# Shaping a minibinder against single-stranded DNA-binding protein

The target, single-stranded DNA-binding protein, presented a chemically mixed site. Its strands and loops exposed backbone groups and charged side chains alongside aromatic and aliphatic ones. The problem for the 68-residue helical minibinder was to cover this surface while repaying the cost of stripping water from its polar groups. All structures and binding effects described here were computed, and none was measured.

Target sequence: MNQVQLIGRIVRDVTLQTVGQDQKKIVRNAIAVNNYRHHDKNANFIPIIAWNQRAQLMADYLQKGDEVGIVGHLHSYHYENQQGQTVHALEVVISELTFLRKKQNQSLTFDDLVGNPDEKIAQ

Starting binder: GPEAHRKRVFEKAKTITDVEDFEEWMIGNFLGFFNEYGEDSPATKEFLKEFNKFDPEMKAKIEAAAAQ

Backbone model:
Amino acid sequence: MNQVQLIGRIVRDVTLQTVGQDQKKIVRNAIAVNNYRHHDKNANFIPIIAWNQRAQLMADYLQKGDEVGIVGHLHSYHYENQQGQTVHALEVVISELTFLRKKQNQSLTFDDLVGNPDEKIAQ
Amino acid sequence: GPEAHRKRVFEKAKTITDVEDFEEWMIGNFLGFFNEYGEDSPATKEFLKEFNKFDPEMKAKIEAAAAQ
């Protein structure tokens, strides 16, 4: 089993990019998750990635600072850094989004976006 | 520098014949450029620009190998 569930805030402005000939949509960001150590106010910054439909949803509905719930899985990847060394890294690949930010009464809720059975929503 | 780094990545990519391995290498290194230089950097933007152009050449190479 490989599943991650997080609630936190989007760290950077949301940018939708297209990569490769397949024109895959990608959003890369991080989610700031509160540190469980109370006297240390530092957040944990968890790298997140969304593909295609999920990337489009993030770009359409999320901005820096928005609170979001996610369900996804850990994905390992590797790359070469500036020095030519192999780096192994982890990211959370998003499969489900829960939009938690509400400023005032508004016409759009999570149910409006994904329909309604509420038992599928990580809340 | 970033040009030499990008060149190394794309030169290694030319040795990859499996389409899925090629995409994994290239997307992994695109994510790596984001990590090393940032999303808005000229290095990351140039990587993406070259990656989006590279696919036609790699596709032709794979098709030639498969037709044998």

Each mutant was built on the best design so far, the incumbent, and compared with it. Mutations always refer to the binder.

## 1. H5D/L31Y

The predicted outcome of H5D/L31Y was a large loss of binding. In helix 1, H5 had hydrogen-bonded to the backbone of target E80 and N81. In helix 2, L31 had rested against target R28, I49 and Y77. The mutant could not be placed reliably on the target, and neither mutation could be blamed alone.

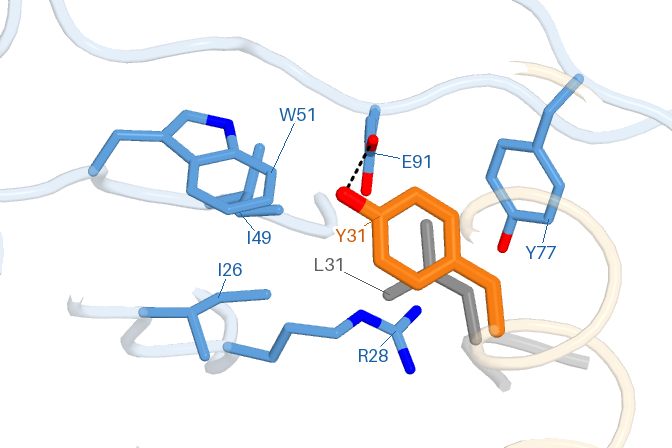
L31Y, with the old side chain in gray, the new one in orange, and target residues including R28, I49 and Y77 in blue. Throughout, dashed lines are the polar contacts of just the one model drawn; the text goes by what most predictions agree on, which may be fewer bonds.

## 2. E23P

With E23P, binding was predicted to be essentially untouched. E23, in helix 2, had formed a salt bridge with target K24 while lying near the like charge of target D22. Proline made no lasting contact, so perhaps an attraction and a repulsion were lost together. The incumbent stayed.

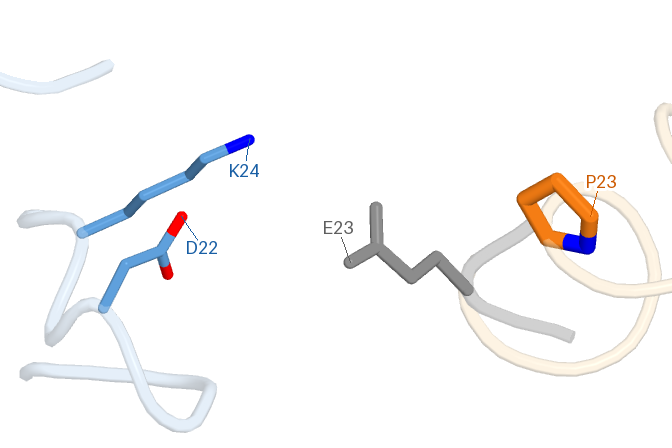
E23P beside target D22 and K24.

## 3. G32I

G32I greatly weakened predicted binding. G32, in helix 2, had only grazed target Y79, and the mutant had no dependable bound arrangement. Glycine lets a helix approach a surface closely, and there was probably no room for a branched side chain.

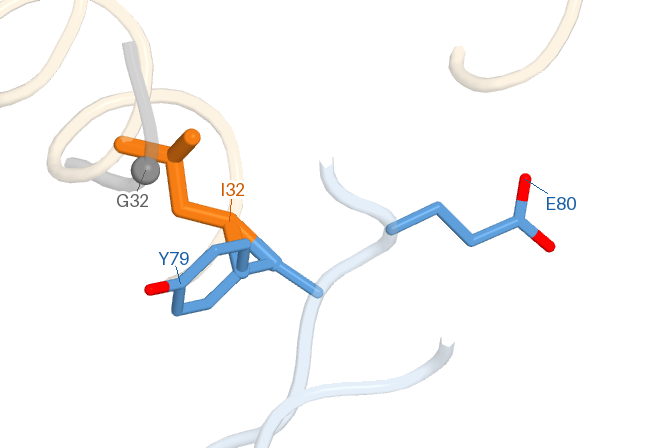
G32I with target Y79 and E80.

## 4. E36Y

Had E36Y been adopted, the target would have been held more weakly, according to the prediction. E36, in helix 2, had lain against target Y79 and N81. The mutant's placement was uncertain, so crowding by the ring was only a possible explanation.

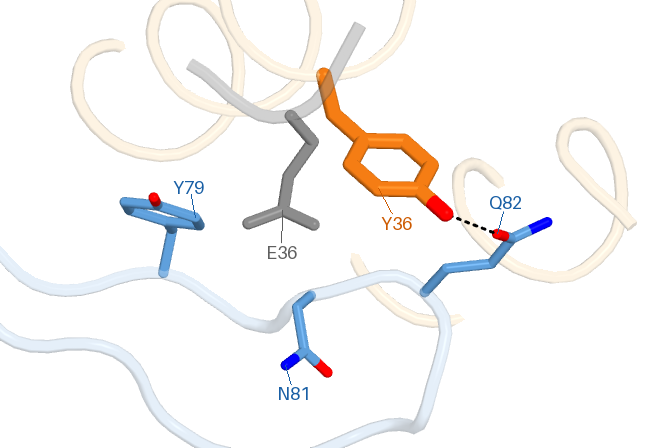
E36Y near target Y79, N81 and Q82.

## 5. N29K

N29K seemed to diminish computed affinity sharply. N29, in helix 2, had touched target Y79 and hydrogen-bonded to the backbone of target E80. No trustworthy complex emerged with lysine, whose long, charged side chain presumably could not reproduce the short amide's geometry.

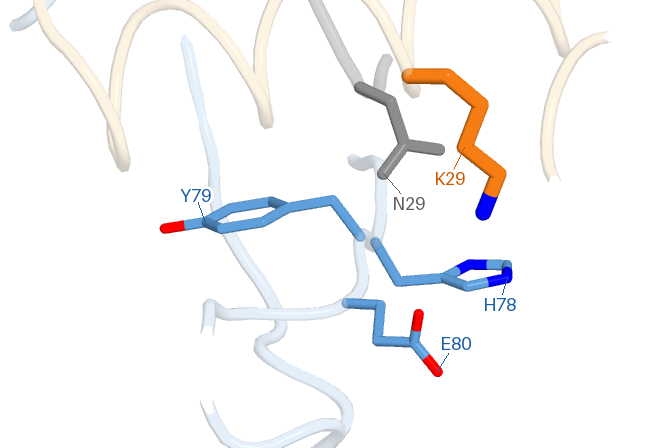
N29K alongside target H78, Y79 and E80.

## 6. E23Y

Once the binder acquired E23Y, the modelled complex was about as stable as before. Like proline, tyrosine gave up both the salt bridge to target K24 and the repulsion from target D22, and found no steady partner. Position 23 appeared tolerant, and the starting design remained the incumbent.

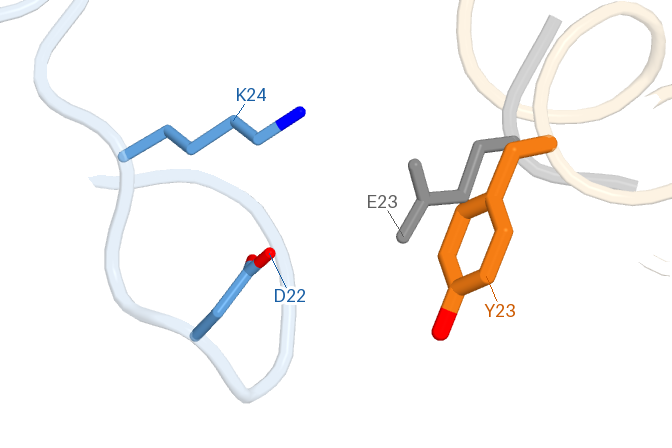
E23Y with target D22 and K24.

## 7. E39L

The outcome of E39L was a predicted gain in binding. In the loop after helix 2, E39 had touched target T15, whereas leucine reached target Q17 as well. A nonpolar side chain may have covered this patch without the cost of desolvating a charge. E39L was carried forward.

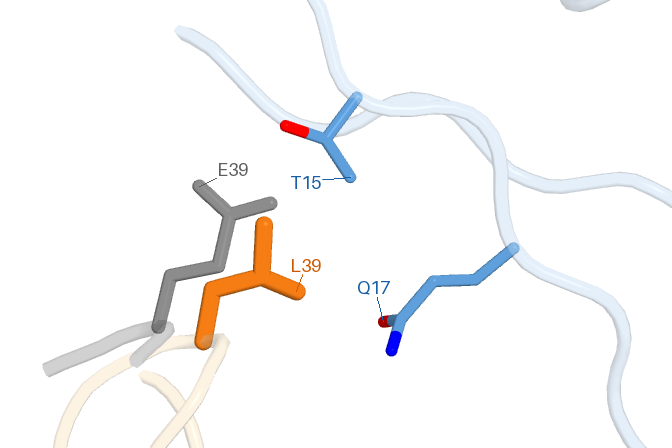
E39L next to target T15 and Q17.

## 8. F51Y

If F51Y were made, binding was expected to stay much the same. In this incumbent, F51 of helix 3 only brushed target G20. Tyrosine held no steady contact, although binder N52 now met target Q21. The hydroxyl apparently added nothing useful, and the mutation was not kept.

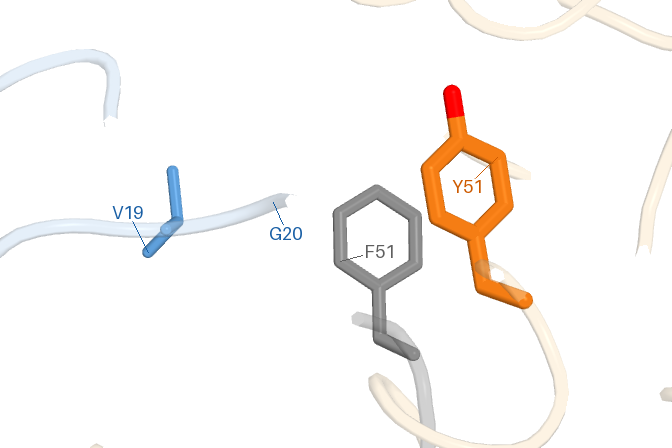
F51Y near target V19 and G20.

## 9. F22Y/T44A

F22Y/T44A improved predicted binding. Neither position 22 in helix 2 nor position 44 in helix 3 had steady target contact, before or after. Elsewhere, binder I27 gained contact with target W51 and binder L48 with target Q17. Binder L39 traded target Q17 for R12, and binder Y37 drew away from target Q82.

The helices may have settled differently, but the contacts did not establish a cause or single out either mutation. Both joined E39L in the incumbent.

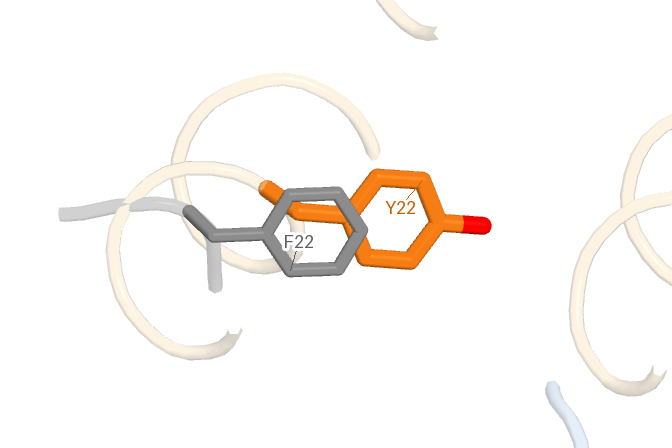
F22Y, with no target residue near enough to be drawn.

## 10. Y37M

With Y37M adopted, the target was predicted to be held far more weakly. Y37, in helix 2, had only skimmed target Q82. Methionine packed against it, and binder E36 gained a hydrogen bond to target Y79. However, binder H5 lost its bond to the backbone of target N81, while binder I27 and F51 lost contact with target W51 and G20, respectively. The ring may have supported the wider fit.

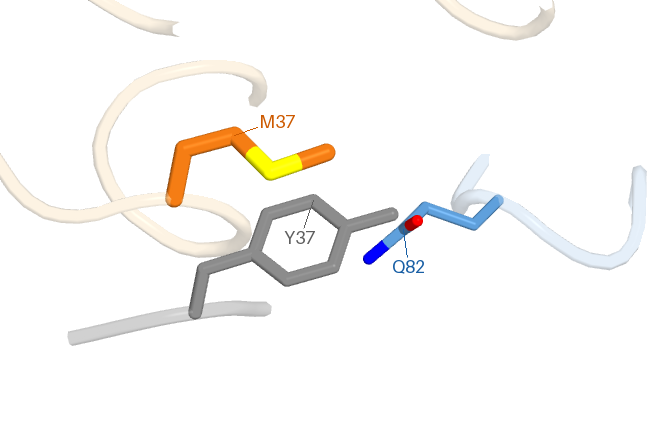
Y37M beside target Q82.

## 11. K59Y

K59Y appeared to cut modelled affinity severely. K59, in helix 3, had rested on target Q21, whereas tyrosine scarcely reached target G20, and the binder shifted. New contacts formed with target I26, Y79 and Q82, but binder I27, F30 and L39 parted from target W51, V19 and R12, respectively. The rigid ring probably suited this target loop less well than flexible lysine.

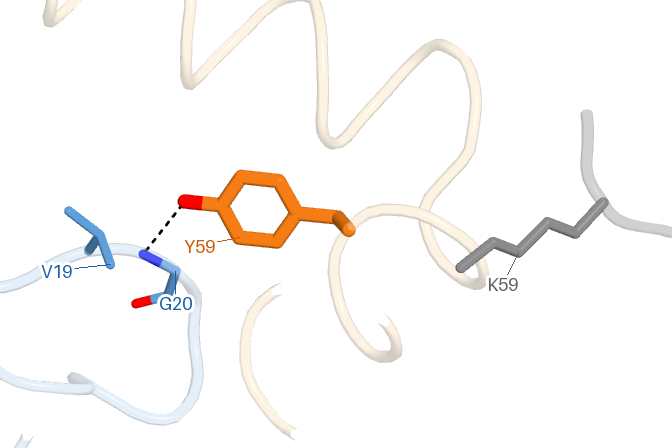
K59Y near target V19 and G20, with the old binder laid onto the new pose.

## 12. L39E/F51S

When the binder acquired L39E/F51S, the computed complex became much less stable. The restored glutamate formed a salt bridge with target R12, which leucine had simply touched, and also met target R28. Serine lost the contacts of F51 with target V19 and G20, and binder R8 lost its bond to the backbone of target Q82. The new salt bridge evidently did not compensate, though the share of each mutation was unresolved.

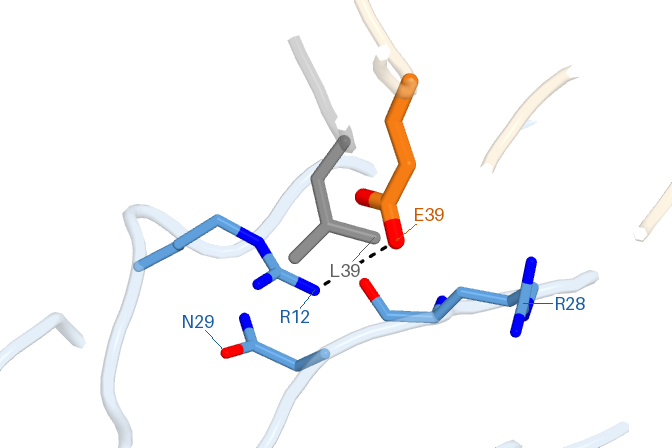
L39E among target R12, R28 and N29.

## 13. G28Q

The result of G28Q was a predicted loss of binding. G28, in helix 2, had made glancing contact with target Y77, H78 and Y79. Glutamine leaned on target Y77, but binder E24 lost target H78, and contacts rearranged around target G20 and Q21. The added bulk may have disturbed a close approach, as at binder position 32.

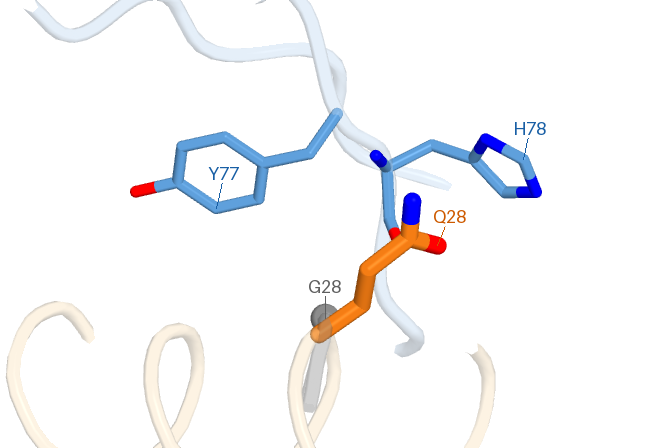
G28Q with target Y77 and H78.

## 14. F34Q

With F34Q made, binding was predicted to be greatly improved. F34, in helix 2, had lain against target R28, whereas glutamine hydrogen-bonded to both target Q17 and R28. An amide can donate and accept hydrogen bonds, so it likely satisfied polar groups that a phenyl ring could only cover. F34Q entered the incumbent.

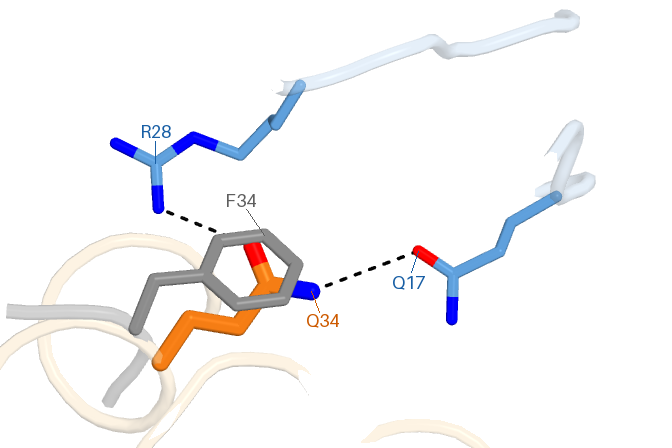
F34Q with target Q17 and R28.

## 15. G1L

G1L had no real effect on predicted binding. Neither glycine nor leucine at the binder's N-terminus engaged the target steadily, which probably explained the indifference. Glycine was retained.

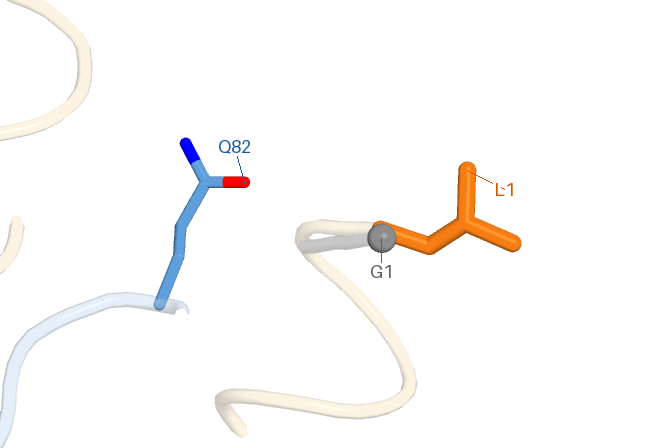
G1L and target Q82.

## 16. H5Y/W25R

Had H5Y/W25R been adopted, the expected hold on the target would have been far weaker. Tyrosine at position 5 kept the hydrogen bond to the backbone of target E80 but not that to N81. In helix 2, W25 had covered target E80, while arginine found no steady partner despite its complementary charge. Binder R8 also lost its salt bridge to target E80. The network around that glutamate seemed to have loosened, through either mutation or both.

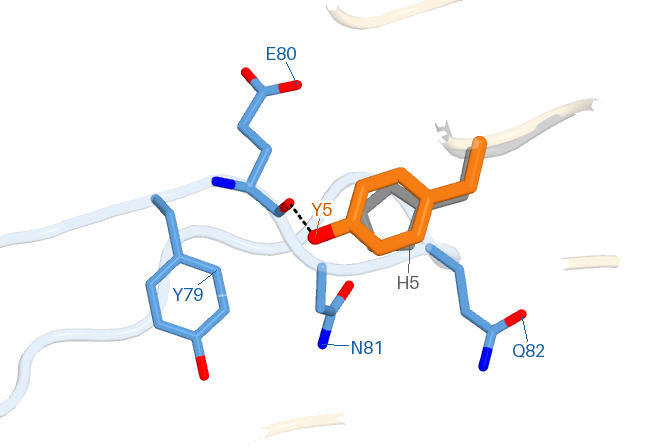
H5Y alongside target Y79, E80, N81 and Q82.

## 17. L31F/N52F

L31F/N52F seemed to lower predicted affinity. F31 kept leucine's partners and also reached target I26, W51 and E91. In helix 3, N52 had hydrogen-bonded to the backbone of target T18 and G20, whereas F52 only grazed target G20 and Q23. Nearby, binder L48 lost target Q17 and binder F51 lost target V19. These losses may have outweighed the broader packing, but neither mutation was tested alone.

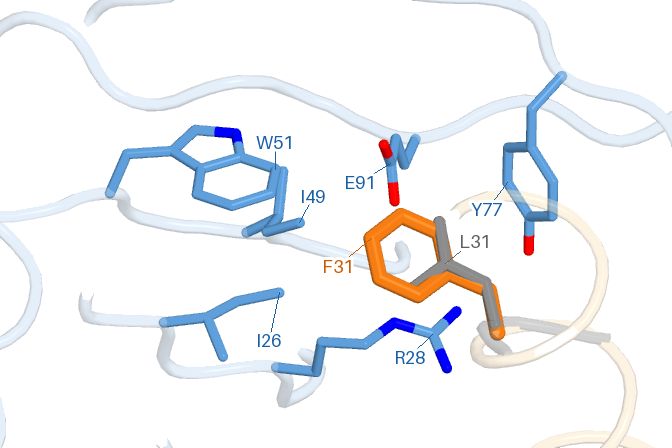
L31F among target I26, R28, I49, W51, Y77 and E91.

## The final design and what the target favored

The best design carried F22Y/F34Q/E39L/T44A. It was predicted to bind far better than the start, and its interface was modelled with confidence.

Final binder: GPEAHRKRVFEKAKTITDVEDYEEWMIGNFLGFQNEYGLDSPAAKEFLKEFNKFDPEMKAKIEAAAAQ

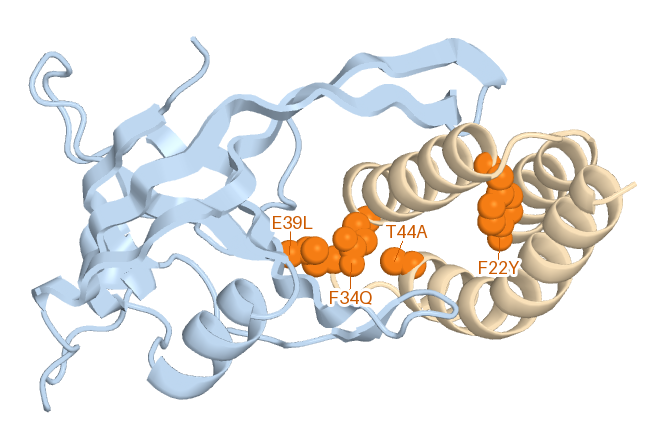
The final complex, with the target in pale blue, the binder in pale orange, and side chains that differ from the start as orange spheres.

The predictions favored a helix 2 that combined close packing with well-placed amides. Binder L31 supplied nonpolar contact with target R28, I49 and Y77, and binder I27 with target W51. Among the binder's amides, N29 bonded to the backbone of target E80, Q34 to target Q17 and R28, and N35 to target R28 and Y77. Binder E36 bonded to target Y79, and glycine was preferred at binder positions 28 and 32.

On one flank, the models favored binder H5, R8, K12 and W25, which offered hydrogen bonds, positive charge and an aromatic face to the target stretch from E80 to Q82. On the other, nonpolar binder L48 and F51 covered target V19, binder N52 and D55 bonded to nearby target backbone, and binder K59 lay against target Q21. Leucine was favored at binder position 39, as was the pair Y22 and A44 outside the contact surface.

The predictions argued against added bulk at binder positions 28 and 32, lysine at 29, tyrosine at 36 or 59, and methionine at 37. Binder positions 1 and 23 were indifferent to the changes tried. A new local contact was no guarantee of better predicted binding, especially when established contacts elsewhere gave way.